# Substitutions in a nanobody against the NRFL-1 PDZ domain

The target is a PDZ domain from NRFL-1, the Na(+)/H(+) exchange regulatory cofactor-like protein of Caenorhabditis elegans.

Target sequence: RLCVVEKLNGENEYGYNLHAEKGRGQFVGTVDPDSPAERGGLITGDRIFAVNGHSIIGENHKKVVERIKANPNRCEMLVISEE

The binder is a 126-residue nanobody, numbered sequentially rather than by an antibody scheme.

Starting sequence: QVQLQESGGGLVQAGGSLRLSCAASGNISDFDFLGWYRQAPGKERELVASIVGGRRTNYADSVKGRFTISRDNAKNTVYLQMNSLKPEDTAVYYCAAGYVVSYSPRSIDRSSVHYWGQGTQVTVSS

The two are predicted to dock like this:
């Protein structure tokens, strides 16, 4: 599913972080209550496939974080909830 | 890939001091999170001290006022100065580094740590 994570007026943080394991890809970590991430529909444990229309498959953690930070206020994330 | 190597651990009497060092193979100014964790026998690994966003320091309540985290970007090294050591501080100390999207304390946890050192033993005798 496509999650749009957007900071509104007065918000300075998205309220989530990434978890990456070698060979497993990038996943949504803890999501803060009442945050842009929660409002955007991110769920802890979601696997991330794309950021802002760019596939992140095969990219390292640092690169994925850089893609998210490229727009400081808005990030479109393609994710799948895994069991 | 970044490698972290701890040094400076050892045996010390209660009330003594040690300074731990963590040398990084990469540029430590690139990390959003730098920290020290410790694990005592039979206990879970716990955060001791961290630098977030390059300047905000955090400490566990049990070490506040006794431990100081710092860094030297030119040497790619993170330090933990440990003063007034107690037997309860005995543990393996791990250097940790990572990248974060959000600097909110509630969203930063062990899952935000990407690189761990191999650990250095600190033993505080009574």

The site on the target comprises a strand (Tyr16 to His19), a helix (His61, Lys62, Val65, Ile68, Lys69), the strand residue Thr30 and loop residues including Glu13 and Asp32. The nanobody engages it mainly through CDR3, where all substitutions lie unless noted. Every structure and binding effect described here comes from structure prediction, so each is a plausible estimate and not a measurement.

## Y103E

Binder Tyr103 rests against target Glu13 and hydrogen-bonds to target Lys69. The modeled complex suggests that Y103E leaves binding about level with the incumbent, the best design so far, so it is not adopted. Glu103 keeps a backbone hydrogen bond to Glu13 but loses Lys69 and brings like charges together, apparently at little net cost.

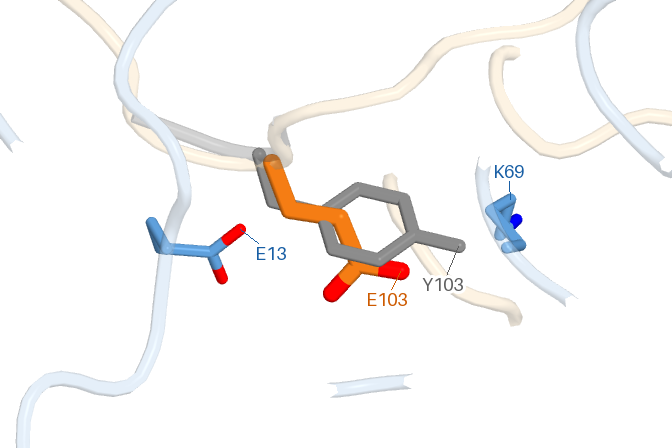
Y103E near target Glu13 and Lys69, with the old side chain gray, the new one orange and target residues blue. Dashes in these pictures mark polar contacts in a single prediction; the discussion ignores those that don't recur across predictions.

## Y103D

This candidate puts a shorter acid in place of the same tyrosine, beside target Glu13 and Lys69. Predicted affinity goes down, and no reliable pose emerges. Since glutamate is tolerated, aspartate's shorter reach or backbone preferences are likelier causes than charge alone.

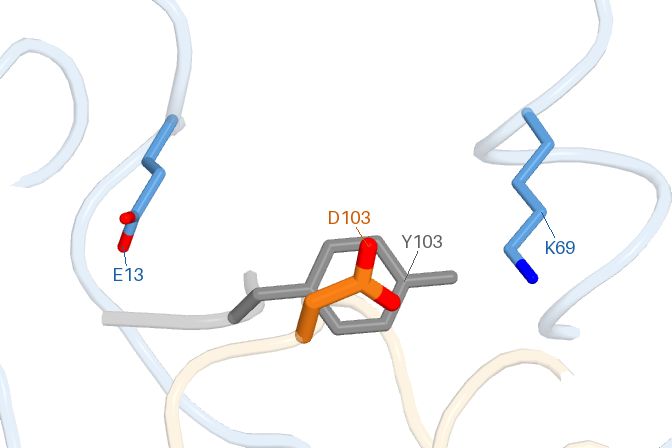
Y103D near target Glu13 and Lys69.

## R106W

Binder Arg106 lies against the target's loop residues Asp32 and Pro33. The expected effect of R106W is to leave binding about as it is, and arginine stays. Tryptophan covers the same residues, suggesting that a positive charge is dispensable here.

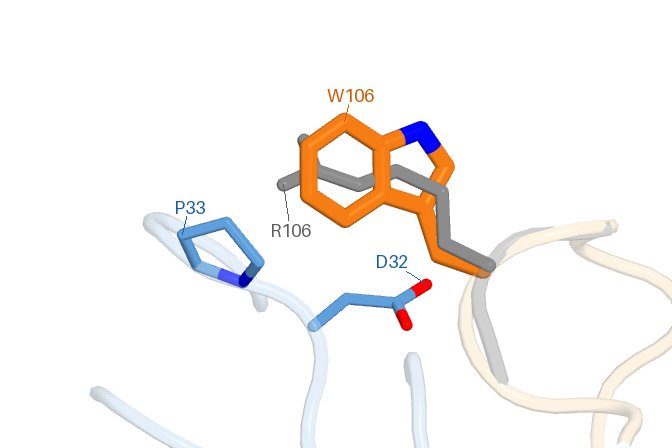
R106W beside target Asp32 and Pro33.

## Y99G

Binder Tyr99 sits against His61, Lys62 and Val65 of the target helix. The Y99G candidate may well bind less tightly than the incumbent, according to the prediction. Its placement is uncertain, but glycine probably sacrifices helix packing and makes the loop more flexible.

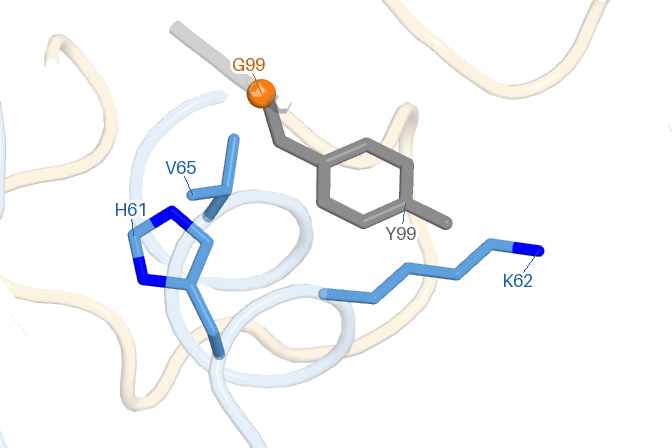
Y99G overlaid on the incumbent's pose, with target His61, Lys62 and Val65.

## Y99Q, Y103R, I108R and D109A

Binder Tyr99 meets the target helix, Tyr103 spans target Glu13 and Lys69, Ile108 grazes target Asn17, and Asp109 hydrogen-bonds to target Thr30. Modeling suggests that these substitutions together loosen binding. No dependable pose results. Lost aromatic packing could contribute, but no single change can be blamed.

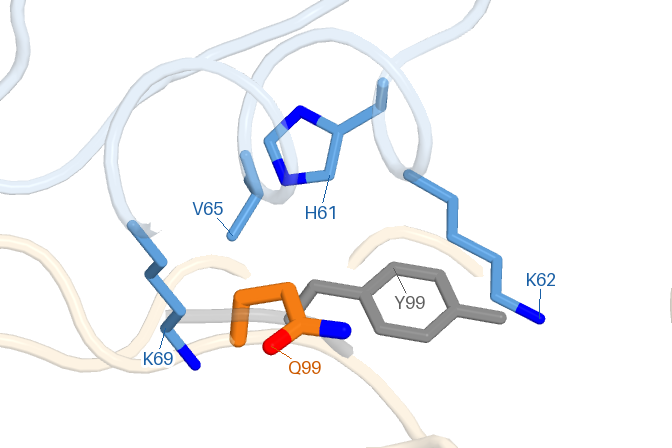
Y99Q overlaid on the incumbent's pose, with target His61, Lys62, Val65 and Lys69.

## Y99F and R106E

This pair removes the hydroxyl of binder Tyr99, on the target helix, and reverses the charge of binder Arg106, beside target Asp32 and Pro33. Predicted affinity stays about the same, and the incumbent stands. Phe99 keeps the helix contacts, implying that the ring suffices. Glu106 loses its packing and sits near the like-charged target Asp32, while binder Ser102 loses its hydrogen bond to target Glu13.

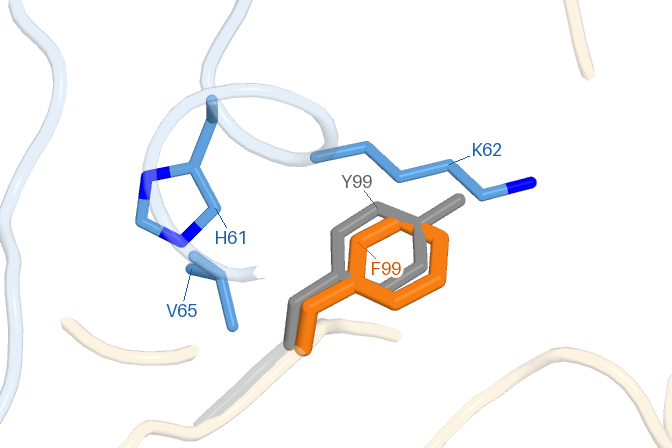
Y99F against target His61, Lys62 and Val65.

## Y99Q, V100Q, S107H and D109L

Binder Tyr99 contacts the target helix, Val100 and Ser107 meet target Asn17, and Asp109 bonds to target Thr30. The computed effect of replacing them together is to weaken binding. The candidate cannot be placed with confidence, so contacts do not explain the loss, although the ring at position 99 is again absent.

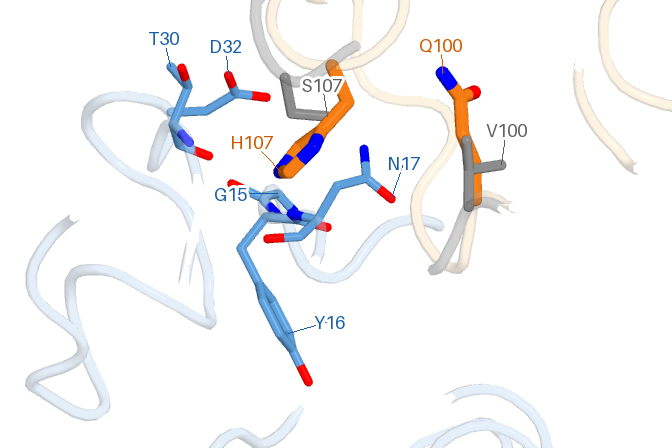
S107H and V100Q overlaid on the incumbent's pose, with target Gly15, Tyr16, Asn17, Thr30 and Asp32.

## S107L

Binder Ser107 touches target Tyr16 and hydrogen-bonds to target Asn17 and Asp32. Taken alone, S107L is predicted to bind more tightly, and this candidate becomes the incumbent.

Leu107 keeps the backbone bond to Asn17 and spreads across target Gly15, Tyr16, Thr30 and Asp32. Binder Ser102 gains a bond to the Tyr16 backbone while losing its Glu13 bond and Gly15 packing, and binder Ser104 loses its bond to target Asp32. Burying a larger nonpolar side chain probably outweighs the lost polar contacts, for which water competes.

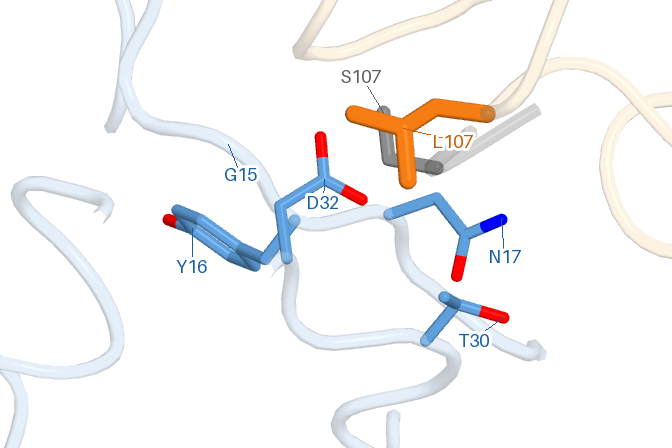
S107L among target Gly15, Tyr16, Asn17, Thr30 and Asp32.

## S111L and H114D

Binder Ser111 touches target His19, while binder His114 contacts and hydrogen-bonds to target His61. The modeled complex suggests that the pair tightens binding, and both substitutions are carried forward.

Leu111 and Asp114 keep the same partners. Leucine may cover more of the His19 ring, and aspartate may suit a helix bearing histidine and lysines, but their contributions cannot be separated.

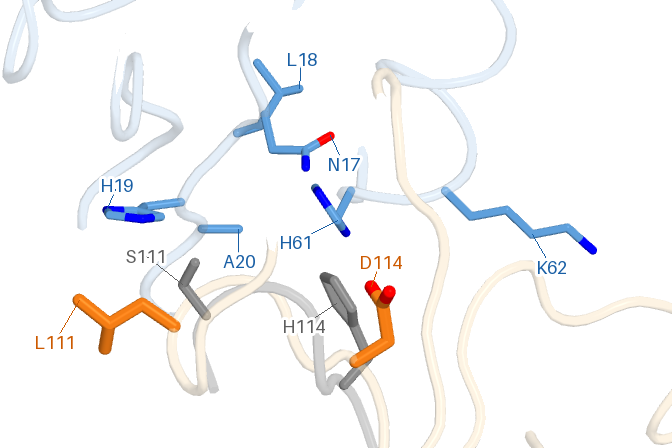
S111L and H114D with target Asn17, Leu18, His19, Ala20, His61 and Lys62.

## S112N

Binder Ser112 hydrogen-bonds to the backbone of target Leu18. Predicted affinity for S112N is essentially unchanged, and the incumbent remains. Asn112 bonds instead to the backbone of target Ala20 and touches target His19 and His61, seemingly an even exchange.

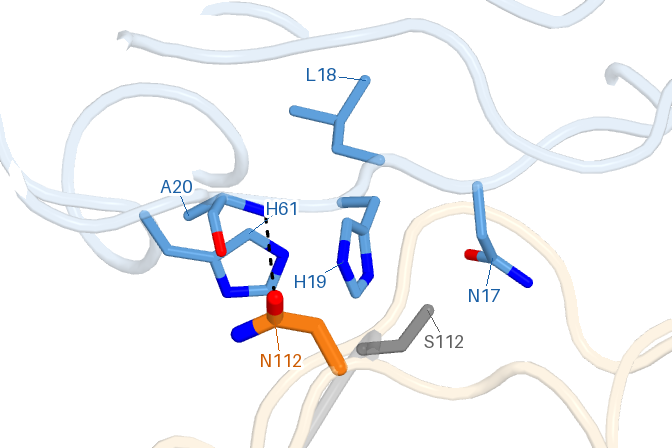
S112N with target Asn17, Leu18, His19, Ala20 and His61.

## S104N

Binder Ser104 only brushes target Glu13. S104N is expected to leave binding much as it is and is not kept. Asn104 remains peripheral, grazing target Glu13 and Asp32. Binder Ser102 trades its bonds to the target's Gly15 and Tyr16 backbone for one to Glu13, with no evident benefit.

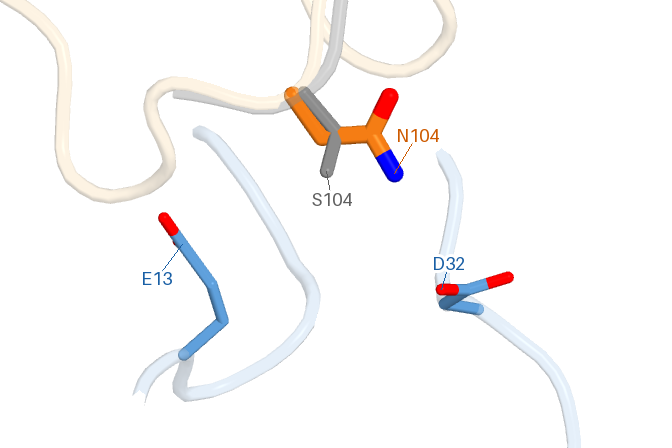
S104N near target Glu13 and Asp32.

## Y99I, V100P, Y103F and D109Y

In the incumbent, Tyr99 lies on target Lys62 and Val65, Val100 and Tyr103 hydrogen-bond to target Lys69, and Asp109 now bonds to target His19. Taken together, these substitutions are predicted to make binding far weaker. No trustworthy pose is available. Proline may distort the loop beside the target strand, though the loss of the ring at 99 or the other changes could also be responsible.

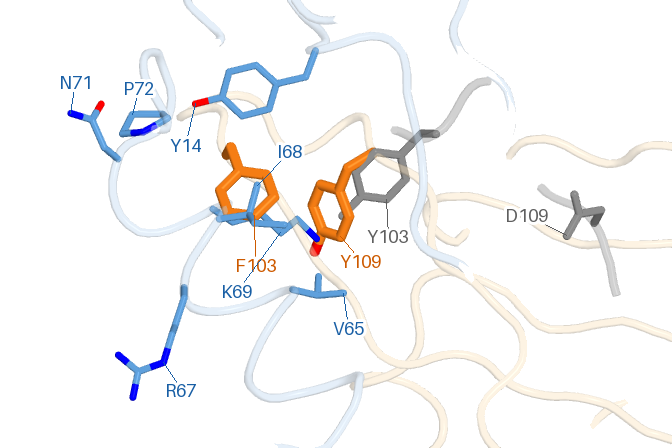
Y103F and D109Y overlaid on the incumbent's pose, with target residues including Tyr14, Val65, Ile68 and Lys69.

## D32G and S112D

The binder's own Asp32, in CDR1, forms a salt bridge with target Lys69, and binder Ser112 bonds to the target's Leu18 backbone. Modeling suggests that this pair greatly loosens binding, leaving the pose unresolved. Glycine cannot make the salt bridge, and aspartate cannot donate a hydrogen bond as the serine hydroxyl can. Either could matter.

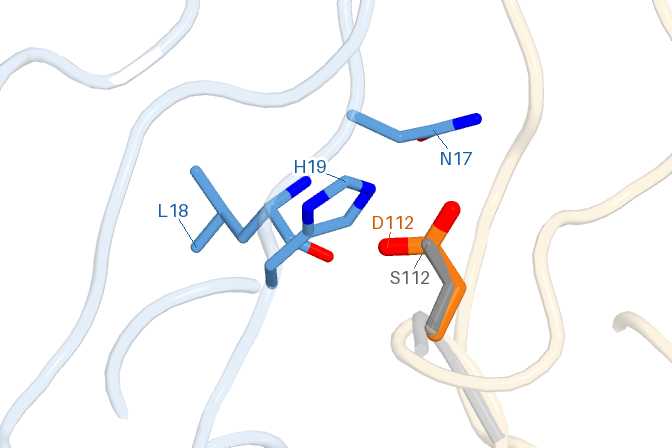
S112D overlaid on the incumbent's pose, with target Asn17, Leu18 and His19.

## V101A, Y103F, L107F and L111I

Binder Val101 nestles among target Tyr14, Tyr16, Val65 and Ile68. Binder Tyr103 meets target Glu13 and Lys69, Leu107 covers target Gly15, Thr30 and Asp32, and Leu111 touches target His19. Predicted affinity for this candidate falls sharply, and its pose is uncertain. Alanine plausibly underfills the hydrophobic pocket between strand and helix, but that change is not tested alone.

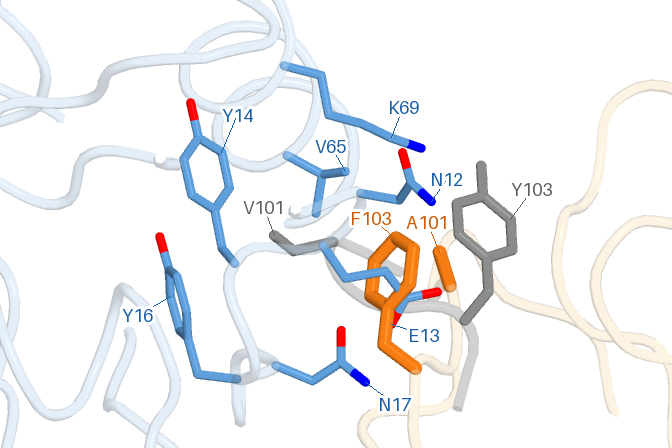
Y103F and V101A overlaid on the incumbent's pose, with target residues including Glu13, Tyr14, Tyr16, Val65 and Lys69.

## L107I

Binder Leu107 rests on target Gly15, Thr30 and Asp32. The computed effect of L107I on binding is negligible, so leucine stays. Isoleucine covers the same patch and adds target Tyr16, suggesting that aliphatic bulk matters more than the exact branching.

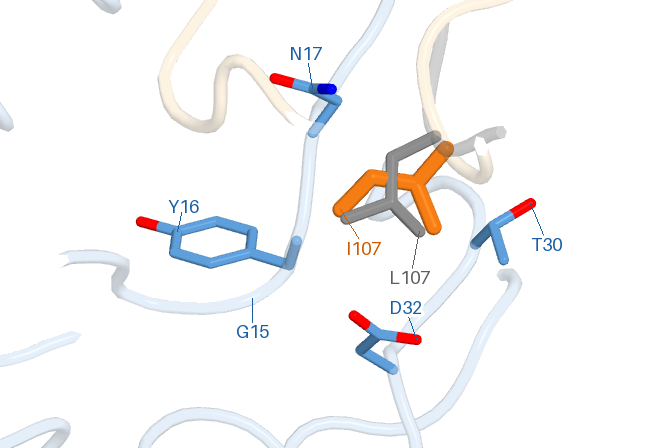
L107I among target Gly15, Tyr16, Asn17, Thr30 and Asp32.

## D30S and D109T

Binder Asp30, in CDR1, pairs with target Lys62 in the starting design but has no stable contact in the incumbent. Binder Asp109 bonds to target His19. By prediction, this candidate may well bind far less tightly than the incumbent. There is no reliable pose to explain why, although removing two acids could reduce attraction to the lysine-bearing target helix.

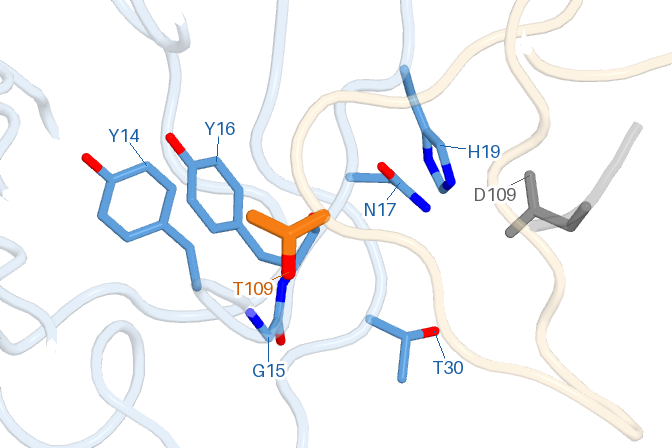
D109T overlaid on the incumbent's pose, with target residues including Asn17, His19 and Thr30.

## S104D and D114Y

Binder Ser104 skims target Glu13, and binder Asp114 hydrogen-bonds to target His61. Modeling suggests that these substitutions loosen binding substantially, with no well-defined complex. Asp104 may be repelled by the target's acidic loops, or Tyr114 may fit poorly against His61.

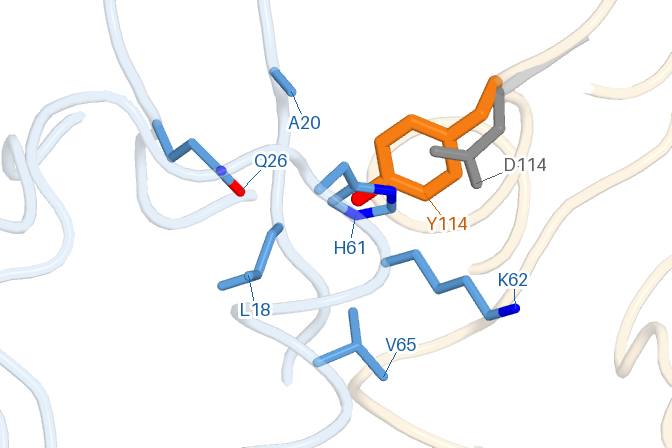
D114Y overlaid on the incumbent's pose, with target residues including Leu18, Ala20, His61 and Lys62.

## V100L and S104N

Binder Val100 lies against target Asn17 and bonds through its backbone to target Lys69, while binder Ser104 scarcely reaches target Glu13. Predicted affinity holds about steady, and the incumbent is retained. Leu100 reproduces valine's contacts, so its extra bulk appears to be accommodated. Binder Asn104 and Ser102 behave as they do with S104N alone.

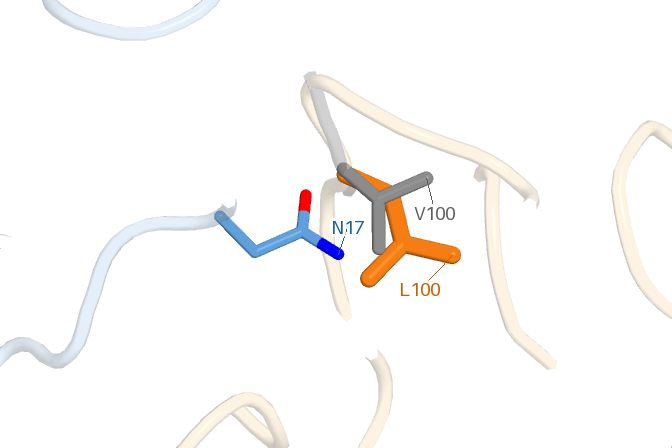
V100L beside target Asn17.

## V100L, Y103E, D109T and S112N

Binder Val100 contacts target Asn17 and Lys69, Tyr103 contacts target Glu13 and Lys69, and Asp109 and Ser112 bond to target His19 and Leu18, respectively. The predicted effect of the combination is to strengthen binding, and it becomes the incumbent.

Leu100 preserves valine's contacts, and Glu103 keeps only the backbone bond to Glu13. Thr109 has no persistent partner, and Asn112 lightly brushes target Asn17 to His19. These contacts do not explain the gain. V100L, Y103E and S112N each appear in earlier neutral candidates, and D109T in a much poorer one, so none can take sole credit. Tolerance of Thr109 here does suggest that D30S contributes to that earlier loss.

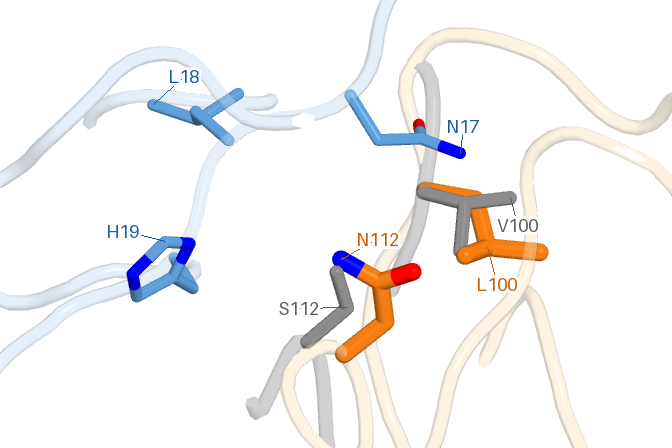
V100L and S112N with target Asn17, Leu18 and His19.

## The resulting design

The best design carries V100L, Y103E, S107L, D109T, S111L, S112N and H114D. It is predicted to bind far better than the starting nanobody, and its interface is modeled with moderate confidence.

Final sequence: QVQLQESGGGLVQAGGSLRLSCAASGNISDFDFLGWYRQAPGKERELVASIVGGRRTNYADSVKGRFTISRDNAKNTVYLQMNSLKPEDTAVYYCAAGYLVSESPRLITRLNVDYWGQGTQVTVSS

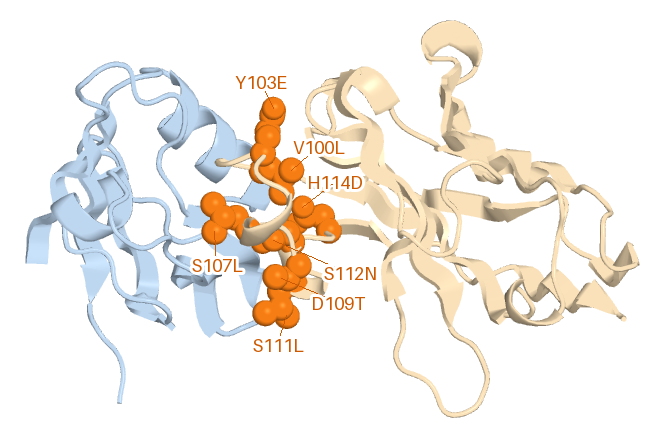
The final complex, with the target pale blue, the binder pale orange and side chains that differ from the start as orange spheres.

## What the predictions favor

The predictions favor a CDR3 that hydrogen-bonds along target Gly15 to Asn17, notably through binder Ser102, and surrounds those bonds with nonpolar packing. On the binder, this means valine at 101 in the pocket between strand and helix, an aromatic ring at 99 against the helix, and valine or leucine at 100. The best-isolated gain comes from a larger aliphatic residue at 107, where leucine and isoleucine perform alike.

Around this core, binder Leu111 and Asp114 are favored as a pair, facing target His19 and His61. The CDR1 acids Asp30 and Asp32 form salt bridges with target Lys62 and Lys69 in the final model and appear worth keeping. Binder positions 104 and 106 tolerate some variation, and 103 accepts tyrosine or glutamate.

Single substitutions argue against glycine at 99 and aspartate at 103. With less certainty, because the evidence comes from combinations, the predictions also disfavor other nonaromatic residues at 99, proline at 100, a smaller residue at 101, aspartate at 104 or 112, tyrosine at 114 and removal of either CDR1 acid.